# A minibinder against a Comamonadaceae tail assembly chaperone

The target was a tail assembly chaperone from Comamonadaceae.

Target sequence: MAKIVLGKRPESFKRKVSFPMLDGTTGVIHCEFFYRTKSEFGQLVDEIAEAAAIPASGSPGTISDILGNAVRKNGDYLLKIVKAWDLEDVEVNAENATRFADEIPGGATAIFDAYREGCVEGKLGN

Starting binder sequence: MTPEEIIELYEKKIRKNVPNEKLAEKLVESVKMIVDSLAKQGGDAGSPETIKLVIESEFAGVLLSN

Predicted complex (target, then binder):
Amino acid sequence: MAKIVLGKRPESFKRKVSFPMLDGTTGVIHCEFFYRTKSEFGQLVDEIAEAAAIPASGSPGTISDILGNAVRKNGDYLLKIVKAWDLEDVEVNAENATRFADEIPGGATAIFDAYREGCVEGKLGN
Amino acid sequence: MTPEEIIELYEKKIRKNVPNEKLAEKLVESVKMIVDSLAKQGGDAGSPETIKLVIESEFAGVLLSN
């Protein structure tokens, strides 16, 4: 008989991530995510928020500067949450995560949303 | 939407998702800086759609979809 055991946790969990593509079709990525508890997820969000904040003495710069920095940062954050994905011939690494965030409109947000739903709401699979 | 309405929209989302008040205030100031900068440029850069795209790209890991 299976029991709920506190402190025992999976290393990862899987979710299907769906998002609209520019050609009107639905993009689908099957992701394997690193497991985080709700408190660990909260710490990750705080880390992301601190990195995204513009210093009071700083300037946002041009649209190109803002989006370029965002793409790199979002790629870094994808690496913190995605253990594996089913993109053909695309390894989970810094270069490819940055490319994904740059080339796929709304893709990084869709992956972050799916990760949050898994960690916080316990929604798994699809 | 006006620049002010965009700021208010994202302030609500940030404060909902980031309970640390000091950190939320930093992010709201960042949103204001981005909105003011893009609105000042005008044209397509200052459009509500472009401004929202830039904000959602910058804060993708913080903003929860609704």
């Amino acid at each position: 008989m299976a029991k709920i055991v506190l402190g025992k946790r999976p290393e990862s969990f899987k979710r299907k991530v769906s998002f609209p593509m520019l050609d009107g079709t639905t993009g689908v990525i099957h992701c394997e995510f690193f497991y985080r508890t709700k408190s660990e997820f909260g710490q990750l969000v705080d880390e992301i928020a601190e990195a995204a904040a513009i210093p009071a003495s700083g300037s946002p710069g041009t649209i190109s500067d803002i989006l370029g920095n965002a793409v790199r940062k979002n790629g870094d954050y994808l690496l913190k949450i995605v253990k594996a994905w089913d993109l053909e011939d695309v390894e989970v690494n810094a270069e490819n995560a940055t490319r994904f965030a740059d080339e796929i409109p709304g893709g990084a947000t869709a992956i972050f949303d799916a990760y949050r739903e898994g960690c916080v709401e316990g929604k798994l699979g699809n | 939407m006006t620049p002010e309405e965009i700021i208010e929209l994202y302030e609500k989302k940030i404060r909902k998702n980031v309970p640390n008040e000091k950190l939320a205030e930093k992010l709201v100031e960042s949103v204001k800086m981005i909105v003011d900068s893009l609105a000042k440029q005008g044209g397509d850069a200052g459009s509500p759609e472009t401004i929202k795209l830039v904000i959602e790209s910058e804060f993708a890991g913080v903003l929860l979809s609704n």

All structures and outcomes here were computed rather than measured, so every effect on binding is a prediction.

## The binder's second and third helices

With the swaps L23R and A45L, predicted engagement with the target faded relative to the starting binder, which remained the reference. Binder Leu23, in helix 2, took on a charge, while Ala45, in a loop, gained bulk. Neither sequence could be placed reliably on the target, so contacts did not explain the loss.

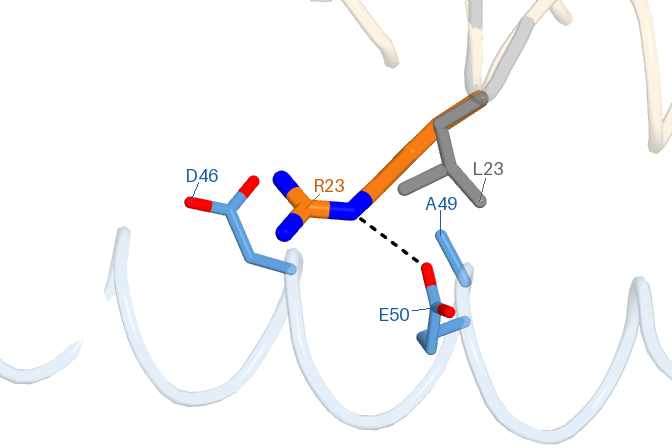
L23R is shown with target Asp46, Ala49 and Glu50, with the old side chain gray, the new one orange and target residues blue. Here and below, any dashes link polar atoms that lie close in one sampled model; the text goes by what most predictions agree on, which may be fewer bonds.

As for I34V in helix 2 and A60L in helix 3, the design was predicted to bind much like the reference. It did settle into a defined position, with binder Val34 grazing target Ile54, Pro60 and Ile66, and binder Leu60 resting against target Asn74. These contacts brought no evident advantage, and neither swap was kept.

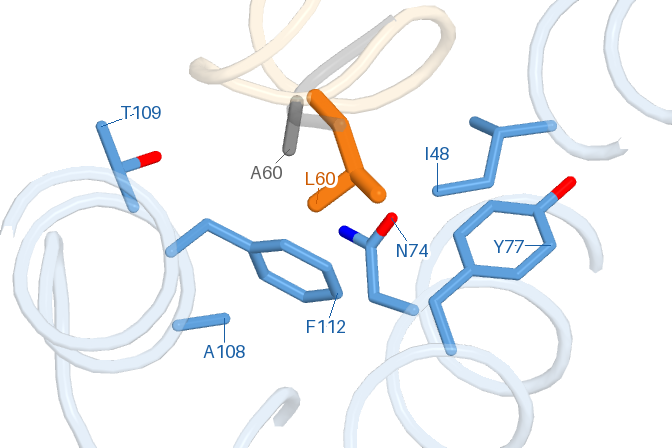
A60L is shown with target Ile48, Asn74, Tyr77 and Phe112.

Once S30V and G61F were made, the binder was expected to grip about as tightly as the reference. Both helices gained nonpolar surface, but no dependable binding arrangement emerged, and the swaps were dropped.

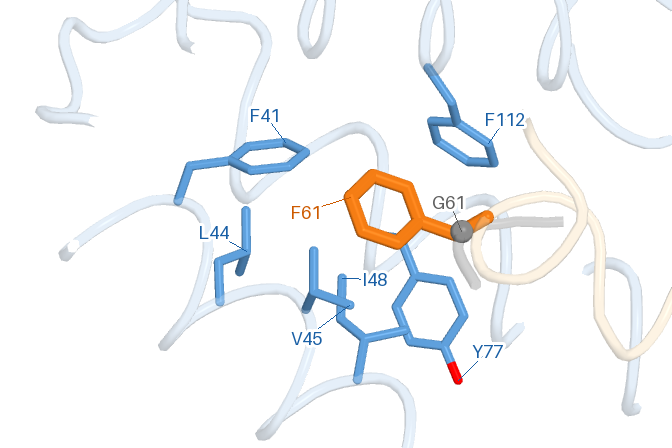
G61F is shown with target Phe41, Ile48, Tyr77 and Phe112.

## Helix 3 and the C-terminal tail

For S57N with G61P, both in helix 3, the computed verdict was neutral for binding. Binder Asn57 lay against target Leu67 and made a backbone hydrogen bond to target Asn74, while binder Pro61 nestled among target Ile48, Tyr77 and Phe112. Plausible as these contacts looked, the reference stood.

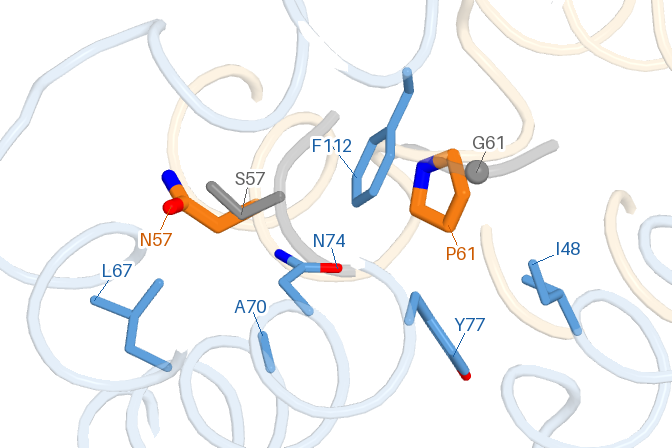
G61P and S57N are shown with target Ile48, Leu67, Asn74, Tyr77 and Phe112.

In the V62L and L64M design, modelled engagement remained steady. Each swap exchanged one hydrophobic side chain for another, at the end of helix 3 and in the tail beyond it. The binder's placement stayed uncertain, and the pair was set aside.

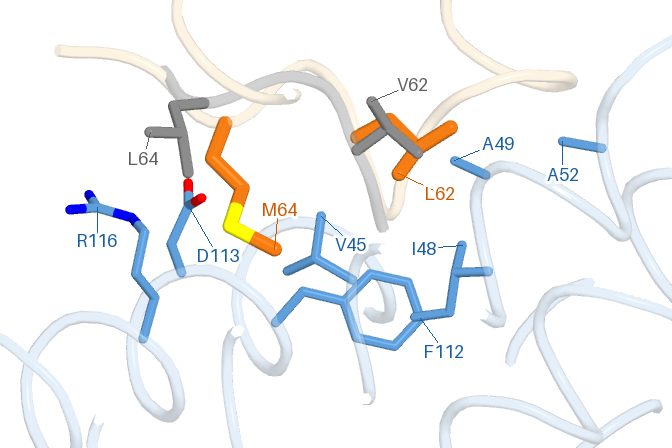
V62L and L64M are shown with target Ile48, Ala49, Phe112 and Arg116.

With V62L and S65K, the binder was predicted to bind about as well as the reference, which was retained. Binder Leu62 met target Phe112, while Lys65 in the tail lay against target Arg116. Repulsion between those positive charges may have offset any benefit from packing.

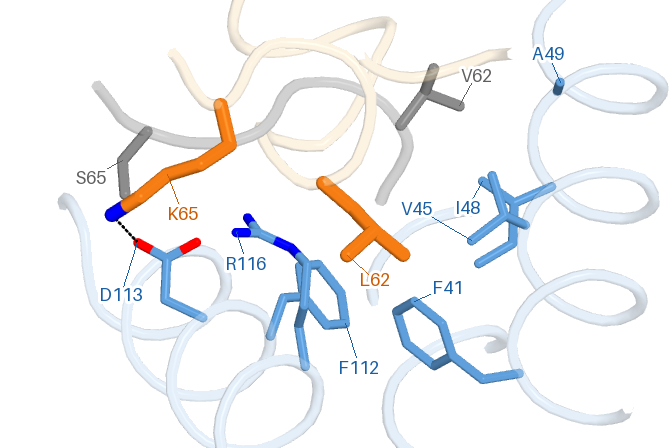
V62L and S65K are shown with target Ile48, Phe112, Asp113 and Arg116.

After Q41R in helix 2 and L64K in the tail, the expected grip was about that of the reference. The added positive charges left the binder without a trustworthy placement to interpret, and they were not carried forward.

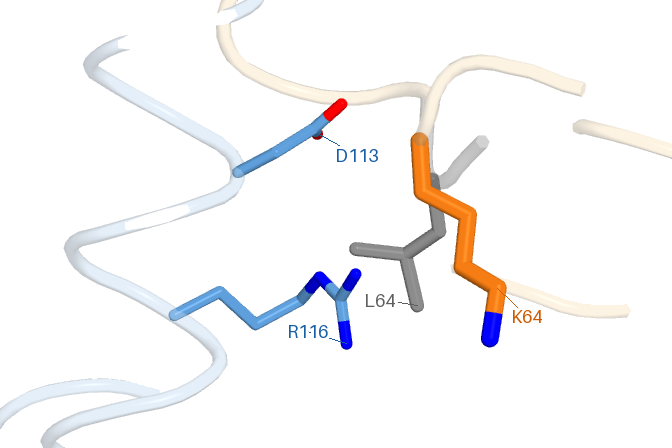
L64K is shown with target Asp113 and Arg116.

The computed verdict on E58S with G61P was strongly stabilizing for binding, and this design became the reference. Where the starting binder had no settled position, Pro61 in helix 3 now sat against target Ile48, Tyr77 and Phe112, and binder Ser58 brushed target Ala52, Ile66 and Ala70. Proline's compact ring suits aromatic neighbours, and removing glutamate may have spared a charge from a nonpolar surface. Yet Pro61 had made the same contacts alongside S57N without a gain, so the credit belonged to the pair.

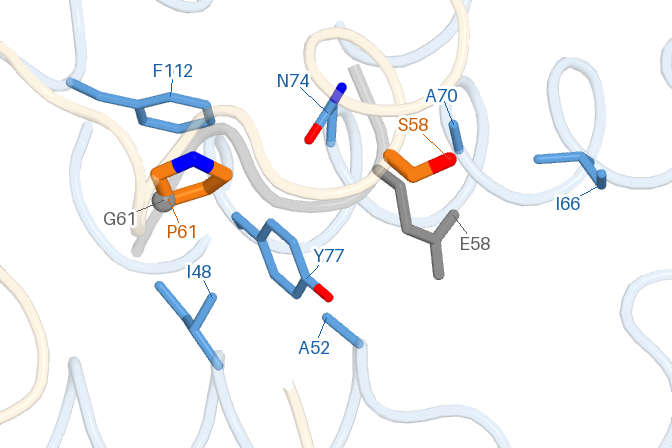
G61P and E58S are shown with target Ile48, Ala52, Ile66, Ala70, Tyr77 and Phe112.

With L38F and A60L, predicted engagement fell below that of the new reference. In helix 2, Phe38 kept leucine's contact with target Ile63 and added Pro60 and Ile66. Binder Ala60 had touched target Phe112, whereas Leu60 reached Ile48, Lys73, Asn74 and Tyr77. Although further contacts appeared elsewhere, binder Leu64 lost target Asp113 and Arg116, suggesting that the added bulk displaced the tail. Both swaps were discarded.

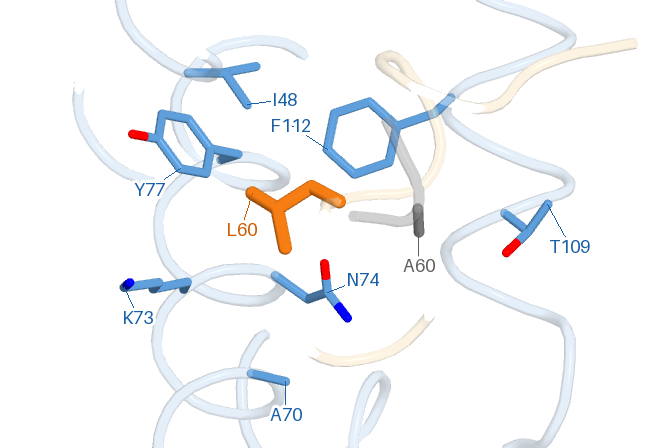
A60L is shown with target Ile48, Lys73, Asn74, Tyr77 and Phe112.

As for A60P and S65K, the design was predicted to bind more loosely and was not kept. Binder residue 60 left target Phe112 for Ile48 and Tyr77, while binder Pro61 lost all three and moved to target Thr109. The new proline appeared to have usurped its neighbour's place. In the tail, Ser65 had lightly touched target Asp113, whereas Lys65 approached target Arg116, a possible source of repulsion.

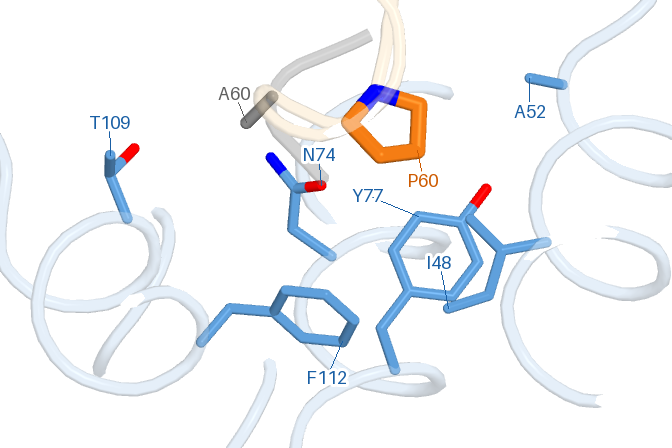
A60P is shown with target Ile48, Tyr77, Thr109 and Phe112.

## The target surface from Asp46 to Ile54

Once L27W and I34L were made in helix 2, the binder was expected to grip far more loosely than the reference. Binder Leu27 had covered target Ala49, Ala52 and Ala53, and binder Ile34 had rested on target Ile54. Afterwards, no reliable complex emerged. Tryptophan may have been too large for the close approach that alanines allow, although the altered branching at position 34 could also have mattered. The reference stood.

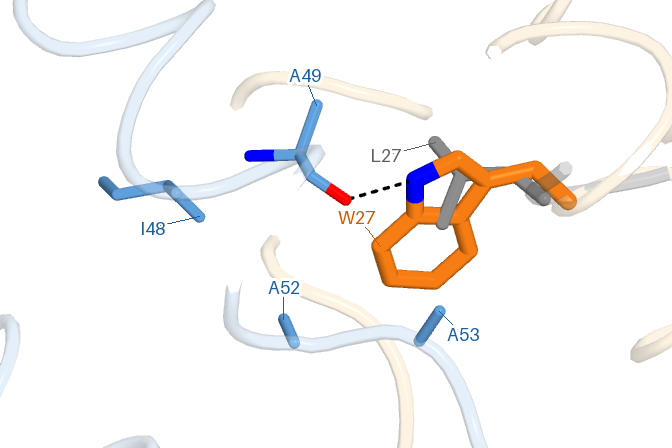
L27W is shown with target Ile48, Ala49, Ala52 and Ala53.

For F59D with V62I, the computed verdict was destabilizing for binding, and both helix 3 swaps were dropped. Binder Phe59 had covered target Ala52, whereas Asp59 only skimmed target Asn74. Binder residue 62 moved from target Ala49 to Phe41, Ile48 and Phe112, and binder Pro61 traded target Ile48 and Tyr77 for Ala108 and Thr109. Losing a nonpolar contact and reseating the helix were both plausible costs.

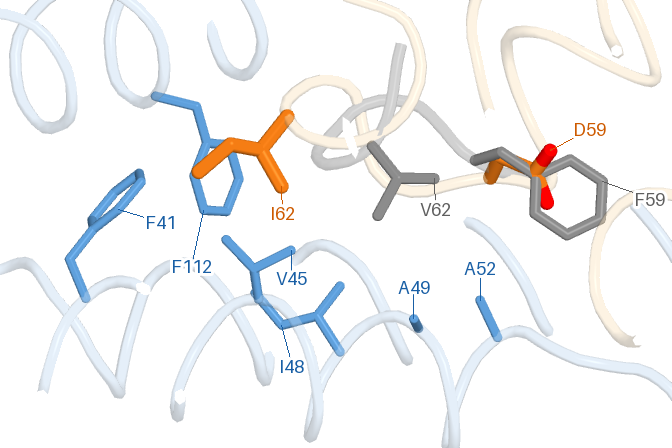
V62I and F59D are shown with target Phe41, Ile48, Ala49, Ala52 and Phe112.

In the L23H and L27M design, modelled engagement weakened, leaving the reference in place. Binder Leu23 had spanned target Asp46, Ala49 and Glu50, but histidine missed Glu50. Binder Met27 retained only Ala49 of the target's alanine patch. The disturbance seemed to spread to helix 3, where Ser57 lost its backbone hydrogen bond to target Asn74 and Pro61 parted from target Ile48.

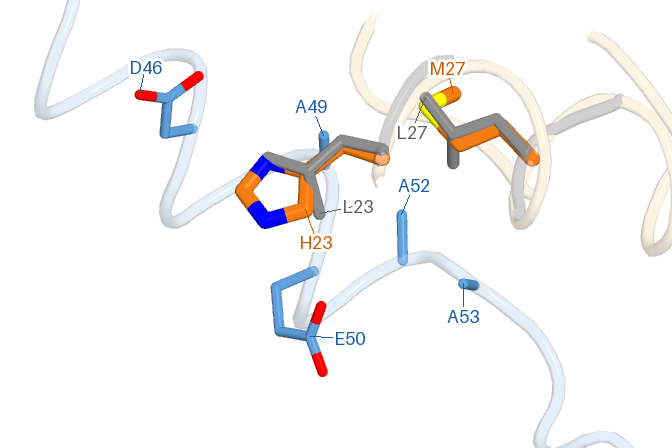
L23H and L27M are shown with target Asp46, Ala49, Glu50, Ala52 and Ala53.

With L23N and M33L, the binder was predicted to bind more loosely, and neither swap was retained. Binder Leu33 touched target Ile54 as methionine had, but the smaller, polar Asn23 kept only target Ala49. The salt bridge from binder Lys26 to target Glu50 disappeared, as did the contact of binder Ala60 with target Phe112. This pointed toward position 23 without isolating it.

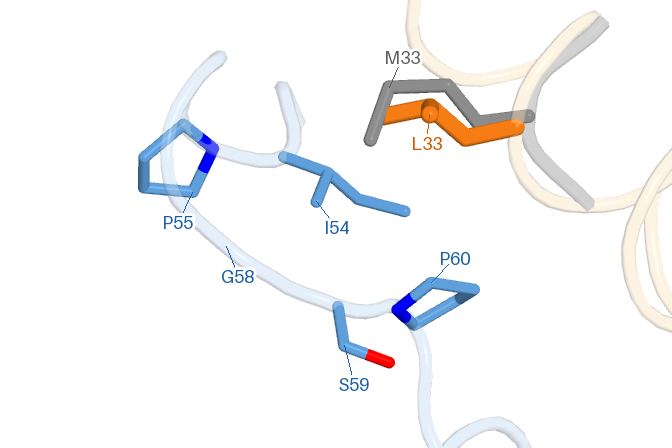
M33L is shown with target Ile54, Pro55 and Pro60.

After K22R and V62L, the expected grip was far tighter, and this design became the reference. In helix 2, Lys22 had lacked a steady partner, whereas Arg22 formed a salt bridge with target Glu50, a pairing well suited to arginine's broad guanidinium group. Binder Leu62 kept valine's contact with target Ala49 and extended to Ile48. Either swap could have contributed, since the earlier neutral designs containing V62L had lacked Ser58 and Pro61.

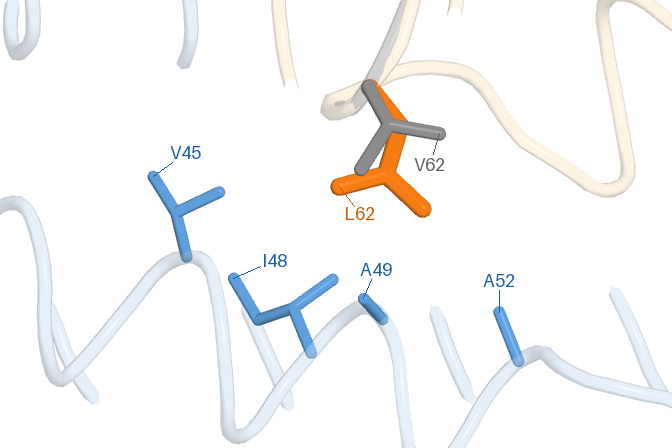
V62L is shown with target Val45, Ile48, Ala49 and Ala52.

The computed verdict on L23K with S30Y was strongly destabilizing for binding, and the reference was retained. Binder Lys23 kept target Ala49 and formed a salt bridge with Glu50, but it gave up Asp46, and binder Lys26 lost its own bridge to Glu50. Binder Ser30 had fitted against target Ile54 and hydrogen-bonded to its backbone, whereas tyrosine merely grazed target Ala52 and Pro60. Binder Met33 and Ile34 also lost Ile54, as though the large ring had pried helix 2 from that target loop.

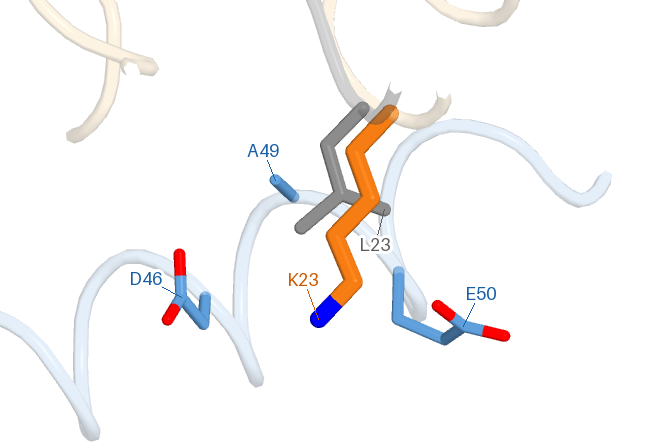
L23K is shown with target Asp46, Ala49 and Glu50.

## The interface as a whole

The best design carried K22R, E58S, G61P and V62L, and was predicted to bind far better than the starting binder.

Final binder sequence: MTPEEIIELYEKKIRKNVPNERLAEKLVESVKMIVDSLAKQGGDAGSPETIKLVIESSFAPLLLSN

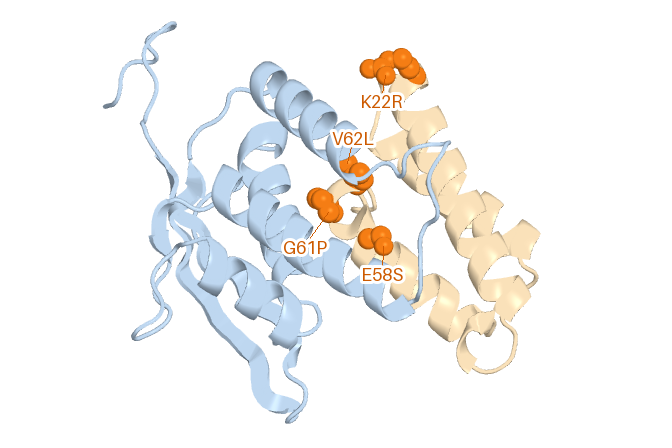
The whole final complex is shown with the target pale blue, the binder pale orange and the side chains that differ from the start as orange spheres.

On binder helix 2, the predictions favored Arg22 and Lys26 opposite target Glu50, with leucines at 23 and 27 over the surface around target Ala49. Small, hydrogen-bonding Ser30 and nonpolar Met33 and Ile34 gathered around target Ile54, while Leu38 met target Ile63.

On helix 3, they favored small, uncharged Ser58 together with Pro61 seated against target Ile48, Tyr77 and Phe112, flanked by nonpolar binder Phe59, Ala60 and Leu62. Binder Val54 covered target Ile66 and Leu67, and Ser57 made a backbone hydrogen bond to target Asn74. The tail's Leu64, Ser65 and Asn66 offered uncharged side chains around target Arg116.

Because swaps came in pairs, the cautions were inferences. The predictions disfavored designs with polar or charged residues at binder positions 23 or 59, bulky rings at 27 or 30, or larger side chains at 60, and no design with lysine in the tail improved. New contacts tended not to pay when they displaced established ones.